# Side-chain changes in a minibinder against a Dyella monooxygenase

The starting design is an 89-residue helical minibinder that lays its third helix against the antibiotic biosynthesis monooxygenase from Dyella.

Target: MPNRSLFAVVFEVKPHPAYKDDYLRIAAGLRPALTKVPGFLENERFRSCSRDGYLLSLSLWDNEKALVQWRTLEQHHAAQVRGREGVLDDYRIRVGEVTRVAGRFADRHIGWMRQDQTQVGQVTALTIVDGILPRDCALNQLIDAARPQVLDHDVFEHFNTGERSAVLAGWHTQQEADDFAELAIRGSDAGANIYAIRVIRDYSLKDRREAPQYYPTNR

Starting design: SMSVAEVRSLMQQIQRVVRRLQNDPGDNVQELLRELRRLAREFMMGDFDVDDLSDDDKKSLRNTMIMLFVVFNMFNDPEMLGMVEEFDQ

In silico complex, binder last:
């Protein structure tokens, strides 16, 4: 069966304000080339409604390439003293396997390809609900249902369809993420895309313990 | 260590490859990504002092870093993305 795997790269970023327009322009120009990359399924980009300057990029892949990186070793090649400005004010990347799905990729037979989960922080699972109706009542109801258990959440808008919303919610347990996804599936129209995700790698600007590591090679 | 001229040349080459990805995605995408990985490794593993760069070269550096970050994130290359993130700090 060709539709077995579904992996998510959940990337939140705040580019330095001076470079945000350049960031967005470059990303938009590169999107067509993505369709030629083996394993690529989808990329959607959003802006945060509540955190000024924050963006979300959600990418879906049919393979675990994003997870083949080994953990960062404690070896420190001391960073040279460099007088440069960082181009990003903040970022966080969470990579994982989709455990529940509805919408565009609902025909995938998602499996338990991985059993491991992040060792960083309290959020071990995510739910993404994309395509919430533009009316506030559906969004408010979904957020209200999340509040007793959710560790964090944010609301985003699509760049292309500014009236549709997405919710990204972080949970302590996979059961909570899956339950919220089921709730969203029951409450959403047929056009919504819903993902529950087991977080396997979680790293950010401030915490790089699970960030990809590289070694110099002769290749 | 790399000279200012070598740094500038690498940045120009990187930007050219990224522009080709943006404008000519045809059958060359994997070849262009392979070339970009090679250039980006050479650039980011190079030894140079940002303070030696002109203001124009510093602007080029910022643009180059945005391009690398965006490409390696969007094209799901976590090894290279990790290098970019460490270099940018």
């Amino acid at each position: 069966m060709p539709n077995r795997s579904l992996f998510a790269v959940v990337f939140e970023v705040k580019p330095h304000p001076a470079y945000k327009d350049d960031y967005l322009r470059i990303a938009a120009g590169l999107r067509p080339a993505l369709t030629k990359v083996p394993g690529f399924l989808e990329n959607e980009r959003f802006r945060s409604c509540s955190r000024d300057g924050y963006l979300l990029s959600l990418s879906l892949w049919d393979n675990e390439k994003a997870l083949v990186q080994w953990r960062t070793l404690e070896q420190h090649h001391a960073a040279q003293v460099r007088g440069r400005e960082g181009v990003l004010d903040d970022y966080r990347i969470r990579v994982g396997e989709v455990t529940r799905v509805a919408g565009r990729f609902a025909d995938r037979h998602i499996g338990w390809m991985r059993q491991d989960q992040t060792q960083v922080g309290q959020v071990t699972a995510l739910t993404i609900v994309d395509g919430i109706l533009p009316r506030d009542c559906a969004l408010n109801q979904l957020i209200d249902a999340a509040r007793p258990q959710v560790l964090d959440h944010d609301v985003f808008e699509h760049f292309n369809t500014g009236e549709r919303s997405a919710v990204l919610a972080g949970w302590h347990t996979q059961q909570e993420a899956d339950d919220f996804a089921e709730l969203a599936i029951r409450g959403s129209d047929a056009g919504a895309n819903i993902y529950a995700i087991r977080v396997i790698r979680d790293y950010s600007l401030k915490d790089r313990r699970e960030a990809p590591q590289y070694y110099p090679t002769n290749r | 260590s790399m000279s200012v001229a070598e740094v500038r040349s690498l940045m120009q080459q990187i930007q050219r490859v990224v522009r080709r990805l943006q404008n000519d995605p045809g059958d060359n995408v994997q070849e262009l990504l392979r070339e970009l990985r090679r250039l980006a490794r050479e650039f980011m593993m190079g030894d140079f002092d940002v303070d030696d760069l002109s203001d124009d070269d510093k602007k080029s550096l910022r643009n180059t870093m945005i391009m690398l970050f965006v490409v390696f994130n969007m094209f799901n290359d976590p090894e290279m993305l990790g290098m970019v993130e460490e270099f940018d700090q």

On binder helix 3, Ile66, Val70, Met74 and Phe75 follow a largely hydrophobic stretch of the target from Tyr23 to Val37. Helices 1 and 2 touch the same stretch, while helix 4 reaches target Arg84, Tyr91, Arg208 and Pro212.

Every structure and binding effect described here is computed, not measured. Each design is built on and compared with the reference, meaning the best design so far.

## D51T

Binder Asp51 sits in a loop without steady target contact. The variant's predicted affinity is similar to the reference's. Threonine finds no partner either, which probably explains the tie, and the starting design remains the reference.

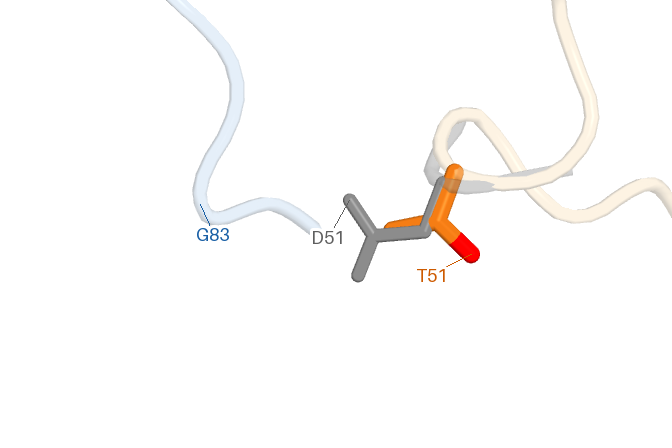
D51T near target Gly83, with the old side chain gray, the new one orange and the target's residues blue. Each close-up shows one of several predicted models, with close polar atoms joined by dashes; the discussion ignores those that don't recur across predictions.

## V29F+G82Q

Binder Val29, in helix 2, rests on target Ala33 and Lys36, while Gly82, in helix 4, grazes target Arg208 and Pro212. The modelled interface binds no differently, and neither change is kept. Phe29 adds target Val37 and Gln82 hydrogen-bonds to Arg208, but contacts lost by binder Leu21 and Pro25 may offset these gains.

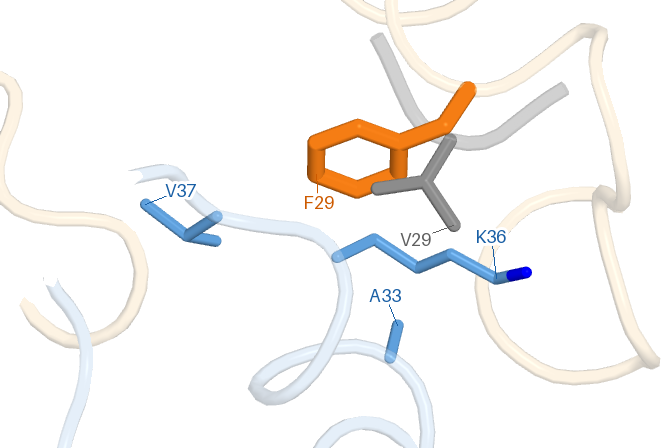
V29F with target Ala33, Lys36 and Val37.

## M83P+Q89E

Binder Met83, in helix 4, lies against target Tyr214, and the terminal Gln89 has a backbone hydrogen bond with target Arg84. Predicted binding strength seems level with the reference, which stays. Neither new residue holds a contact, the pose shifts, and binder Glu85 loses its salt bridge to target Arg208. This end of the binder may contribute little.

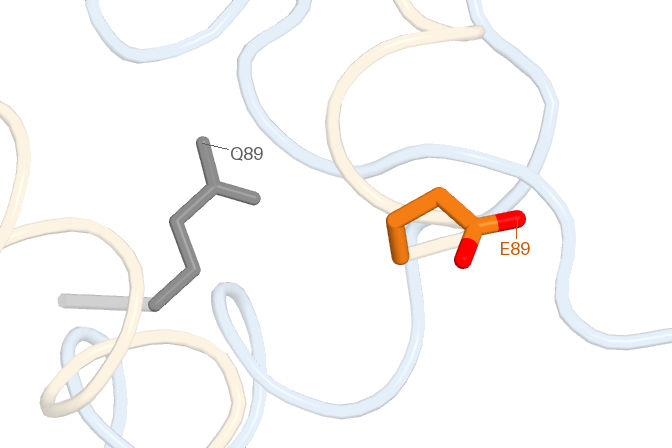
Q89E, with the old binder laid onto the new pose and no target residue close enough to draw.

## D88F

Binder Asp88, in helix 4, makes backbone-mediated hydrogen bonds with target Arg84 and Val87. D88F is predicted to be neutral for binding and is not kept. Phenylalanine gives up those bonds to lean on Val87, perhaps an even trade.

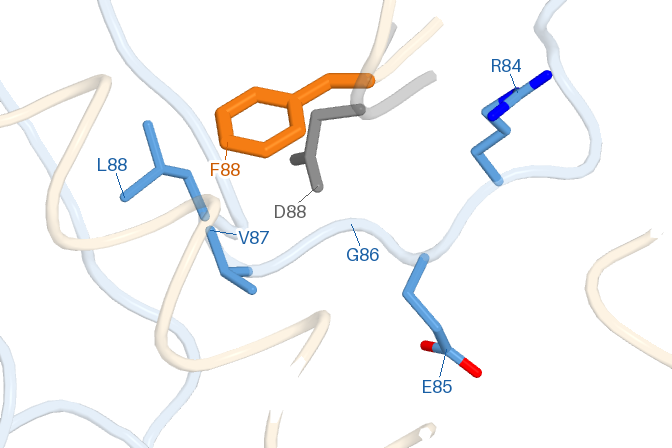
D88F with target Arg84, Val87 and Leu88.

## V29I

This change adds a carbon to binder Val29, which touches target Ala33 and Lys36. Our model suggests that V29I does not affect recognition of the target, so valine stays. Isoleucine meets the same partners, while binder Leu21 slips off target Leu30. Extra bulk here appears to offer no net gain.

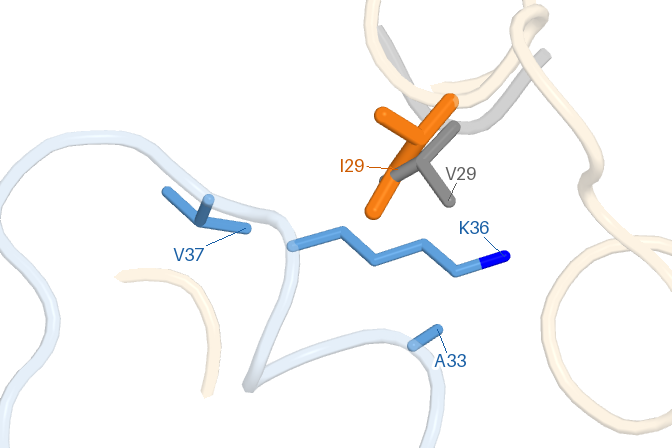
V29I with target Ala33, Lys36 and Val37.

## I66L+D88M

Binder Ile66, in helix 3, nestles among target Tyr19, Asp22, Tyr23, Ile26 and Val87, and binder Asp88 bonds to target Arg84 and Val87. The pair is predicted to strongly favor complex formation, and this design becomes the reference.

Leu66 keeps the same neighbors, while Met88 only brushes the target. Binder Phe69 gains target Tyr91, although binder Leu21 and Met65 lose packing. Leucine branches farther from the backbone than isoleucine and may suit both pocket and helix better, but neither change is tested alone, so the credit belongs to the pair.

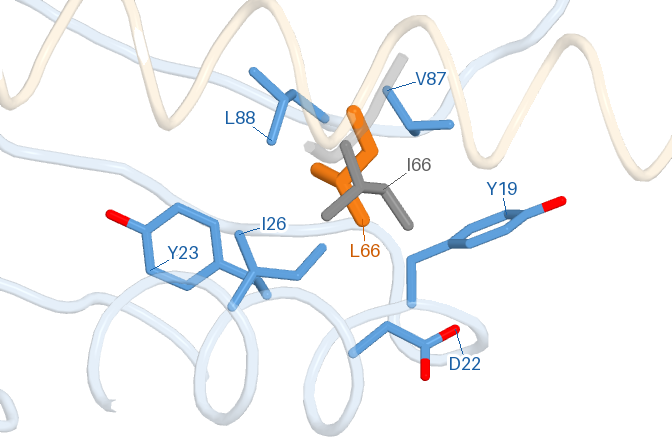
I66L with target Tyr19, Asp22, Tyr23, Ile26 and Val87.

## F69L+P78D

Binder Phe69, in helix 3, contacts target Phe11, Leu88 and Tyr91. Binder Pro78, in helix 4, sits against target Ala66 and Pro212. Computed affinity is far lower than the reference's, and both changes are dropped.

Leu69 retains only target Leu88, and Asp78 makes only glancing contact. Binder Leu66 and Met74 also lose some packing. Removing a ring from an aromatic cluster could be costly, as could placing a charge beside mostly nonpolar residues. This design cannot separate the two.

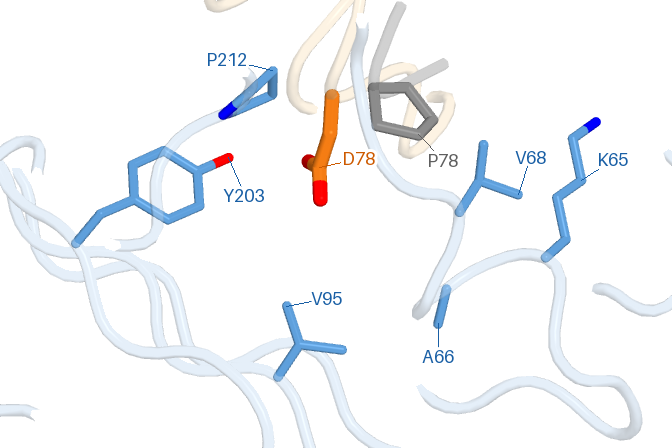
P78D with target Ala66, Val68, Val95, Tyr203 and Pro212.

## E79R

Binder Glu79, in helix 4, lies on target Trp70. With the charge reversed, the interface is expected to bind no differently, and the reference stands. Arginine also lies on Trp70, suggesting that this contact depends little on charge.

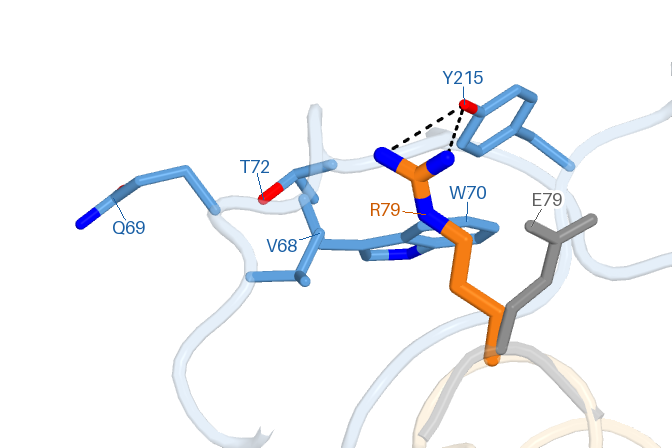
E79R with target Val68, Gln69, Trp70 and Tyr215.

## E85Q

Binder Glu85, in helix 4, has a hydrogen bond to target Tyr91 and a salt bridge to target Arg208. Modelled binding strength for E85Q seems level with the reference, so glutamate stays. Glutamine keeps the hydrogen bond and meets target Tyr203 but loses the salt bridge, which therefore looks dispensable.

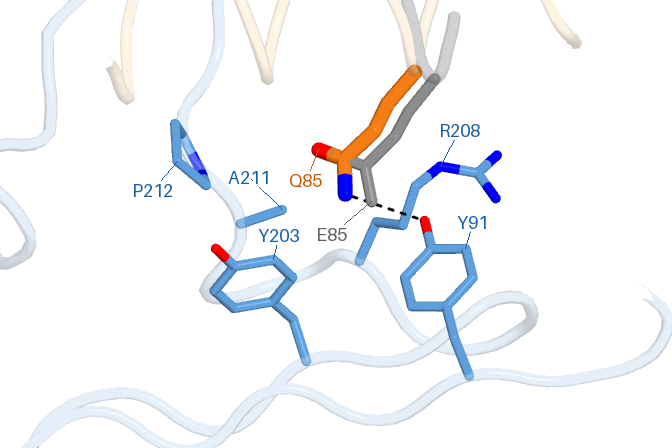
E85Q with target Tyr91, Tyr203 and Arg208.

## L21Y+Q22S

In binder helix 1, Leu21 skims target Gly29, Leu30 and Ala33, while Gln22 presses on Gly29 and Leu30. The pair is predicted to be detrimental to binding and is not kept.

Tyr21 now rests on Leu30, but the short Ser22 reaches only Gly29. Binder Met74 also loses target Arg31 and Leu34. Either the bulky ring or the shortened neighbor may unsettle packing along this target helix.

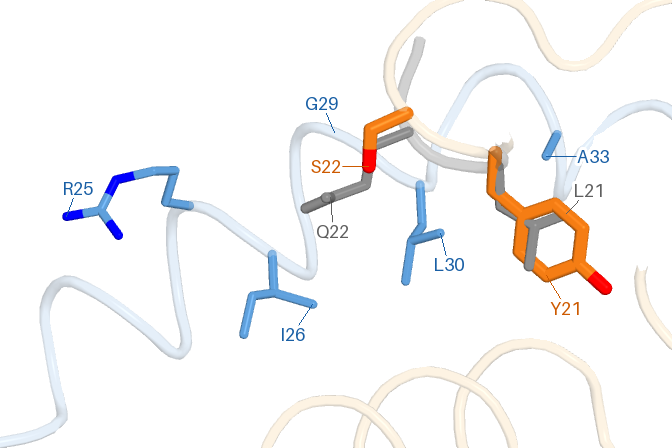
L21Y+Q22S with target Ile26, Gly29, Leu30 and Ala33.

## E85D

This change shortens binder Glu85, the partner of target Tyr91 and Arg208, while preserving its charge. Our model suggests that recognition is unaffected, and the reference is unchanged. Aspartate makes both the hydrogen bond and the salt bridge, so the site seems to tolerate a shorter reach.

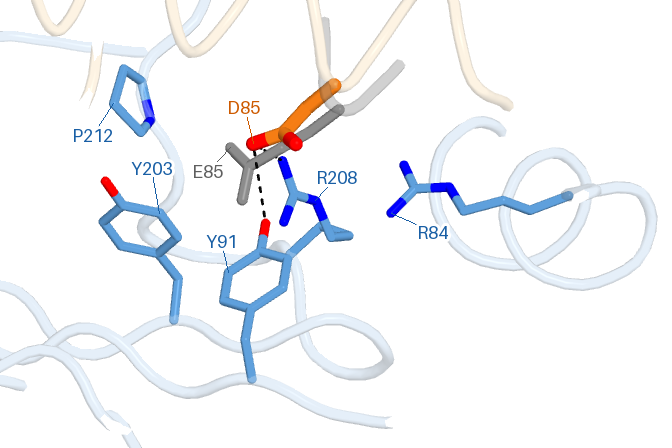
E85D with target Tyr91, Tyr203 and Arg208.

## M45H+P78M

Binder Met45, in helix 2, has no lasting target contact, and binder Pro78 touches target Ala66 and Pro212. The pair is predicted to leave complex formation unaffected and is not carried forward. His45 finds no partner, while Met78 adds target Val9 and Val68. Packing lost by binder Met74 and Glu79 may cancel that gain.

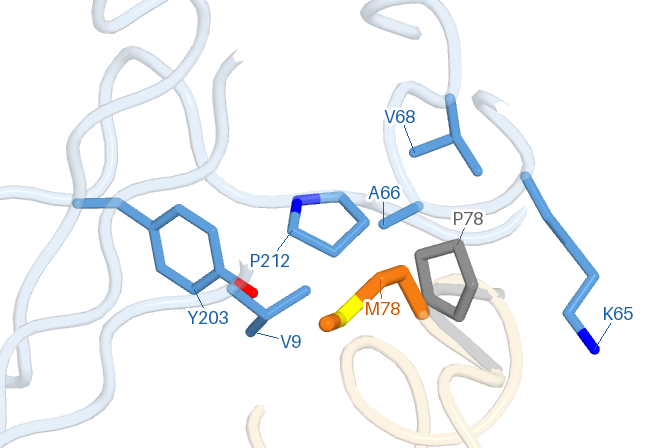
P78M with target Val9, Ala66, Val68 and Pro212.

## F75Y

Binder Phe75, at the end of helix 3, lies against target Leu30, Ala33, Leu34 and Val37. The variant's predicted affinity is higher, and it becomes the reference.

Tyrosine preserves that packing and adds a hydrogen bond to the backbone of Leu30, plausibly anchoring the ring through its hydroxyl. Backbone-mediated bonds also appear from binder Gly26 and Gln30 to target Lys36, and from binder Asn76 to target Lys65. The Gly26 bond is unlikely to explain the gain, since it also occurs in designs that do not improve.

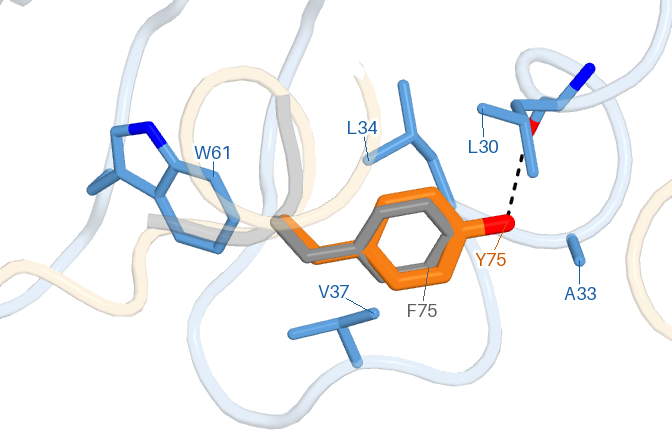
F75Y with target Leu30, Ala33, Leu34 and Val37.

## L66F

Binder Leu66 occupies the pocket formed by target Tyr19, Asp22, Tyr23, Ile26 and Val87. Computed binding strength for L66F seems far lower than for the reference, so leucine stays.

Phenylalanine keeps these partners and adds target Leu88. However, binder Arg62, Val70 and Met74 lose packing against target Tyr19, Ala27 and Leu34, respectively. The ring may be too large to let the rest of helix 3 seat closely.

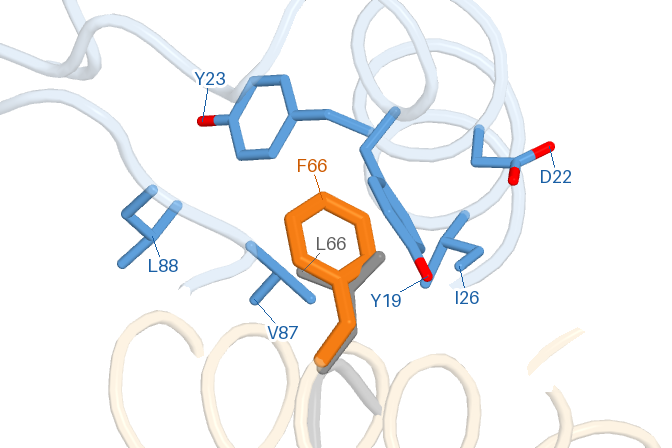
L66F with target Tyr19, Asp22, Tyr23, Ile26, Val87 and Leu88.

## Q22K+F87H

In the current reference, binder Gln22 hydrogen-bonds to the backbone of target Ile26 and touches target Gly29 and Leu30. Binder Phe87, in helix 4, just reaches target Val81. The pair is expected to be detrimental to binding and is dropped.

Lys22 keeps the packing but not the hydrogen bond, and binder Asp27 loses a salt bridge to target Lys36. His87 gains packing and a backbone-to-backbone bond with target Arg82. The losses may outweigh these gains, though neither change can be singled out.

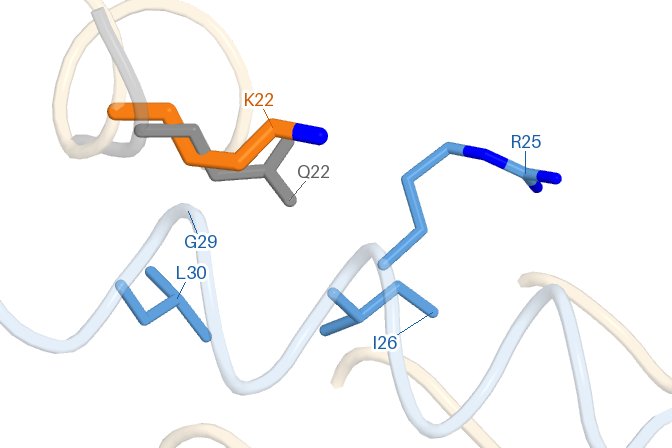
Q22K with target Arg25, Ile26, Gly29 and Leu30.

## N73I

Binder Asn73, in helix 3, sits against target Phe11. Our model suggests that N73I enhances recognition of the target, and the change is kept. Isoleucine holds Phe11 and adds target Ile93, although binder Met74 loses target Leu34. A nonpolar side chain probably suits this patch better than an amide, which must shed water without gaining a hydrogen bond to the target.

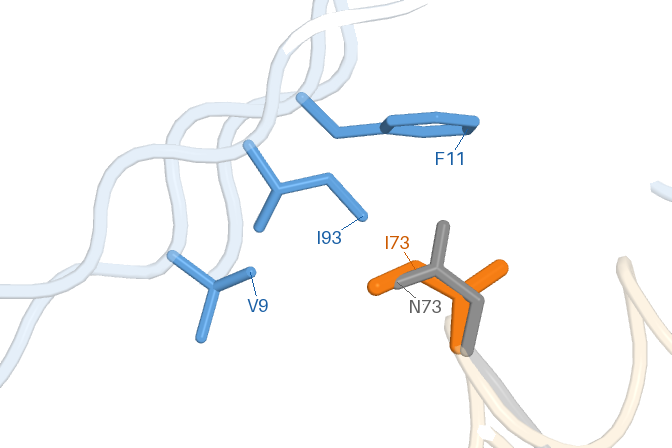
N73I with target Val9, Phe11 and Ile93.

## I66L+N73I+F75Y+D88M

The best design overall carries these four changes. It is predicted to bind far better than the starting design, and its interface is modelled with confidence.

Final design: SMSVAEVRSLMQQIQRVVRRLQNDPGDNVQELLRELRRLAREFMMGDFDVDDLSDDDKKSLRNTMLMLFVVFIMYNDPEMLGMVEEFMQ

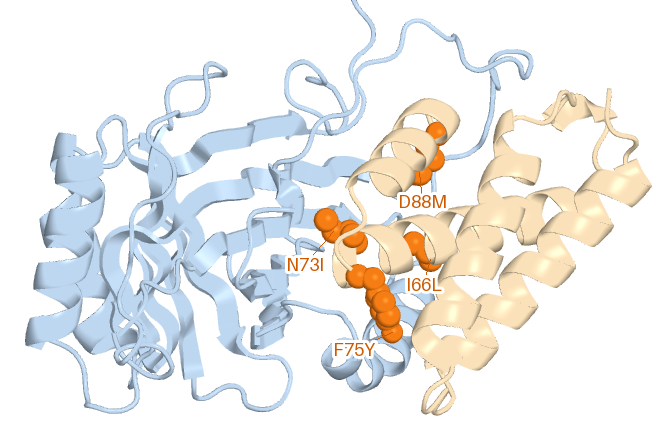
The whole final complex, with the target pale blue, the binder pale orange and the side chains that differ from the start as orange spheres.

## What this target wants from a binder

The predictions favor a closely fitted hydrophobic face on binder helix 3. That means leucine at 66, isoleucine at 73 against target Phe11 and Ile93, and tyrosine at 75, where it both packs and bonds to the target backbone. Binder Val70 and Met74 complete this face but are never varied. Keeping binder Phe69 and Gln22 is also favored, as is Met88 alongside Leu66, although that evidence comes from paired changes.

The predictions argue most directly against phenylalanine at binder position 66. They also disfavor F69L+P78D and both pairs that replace Gln22. The changes tried at binder positions 29, 45, 51, 79, 82, 83, 85 and 89 make little predicted difference, so fit along helix 3 appears to matter more than added contacts or charges around it.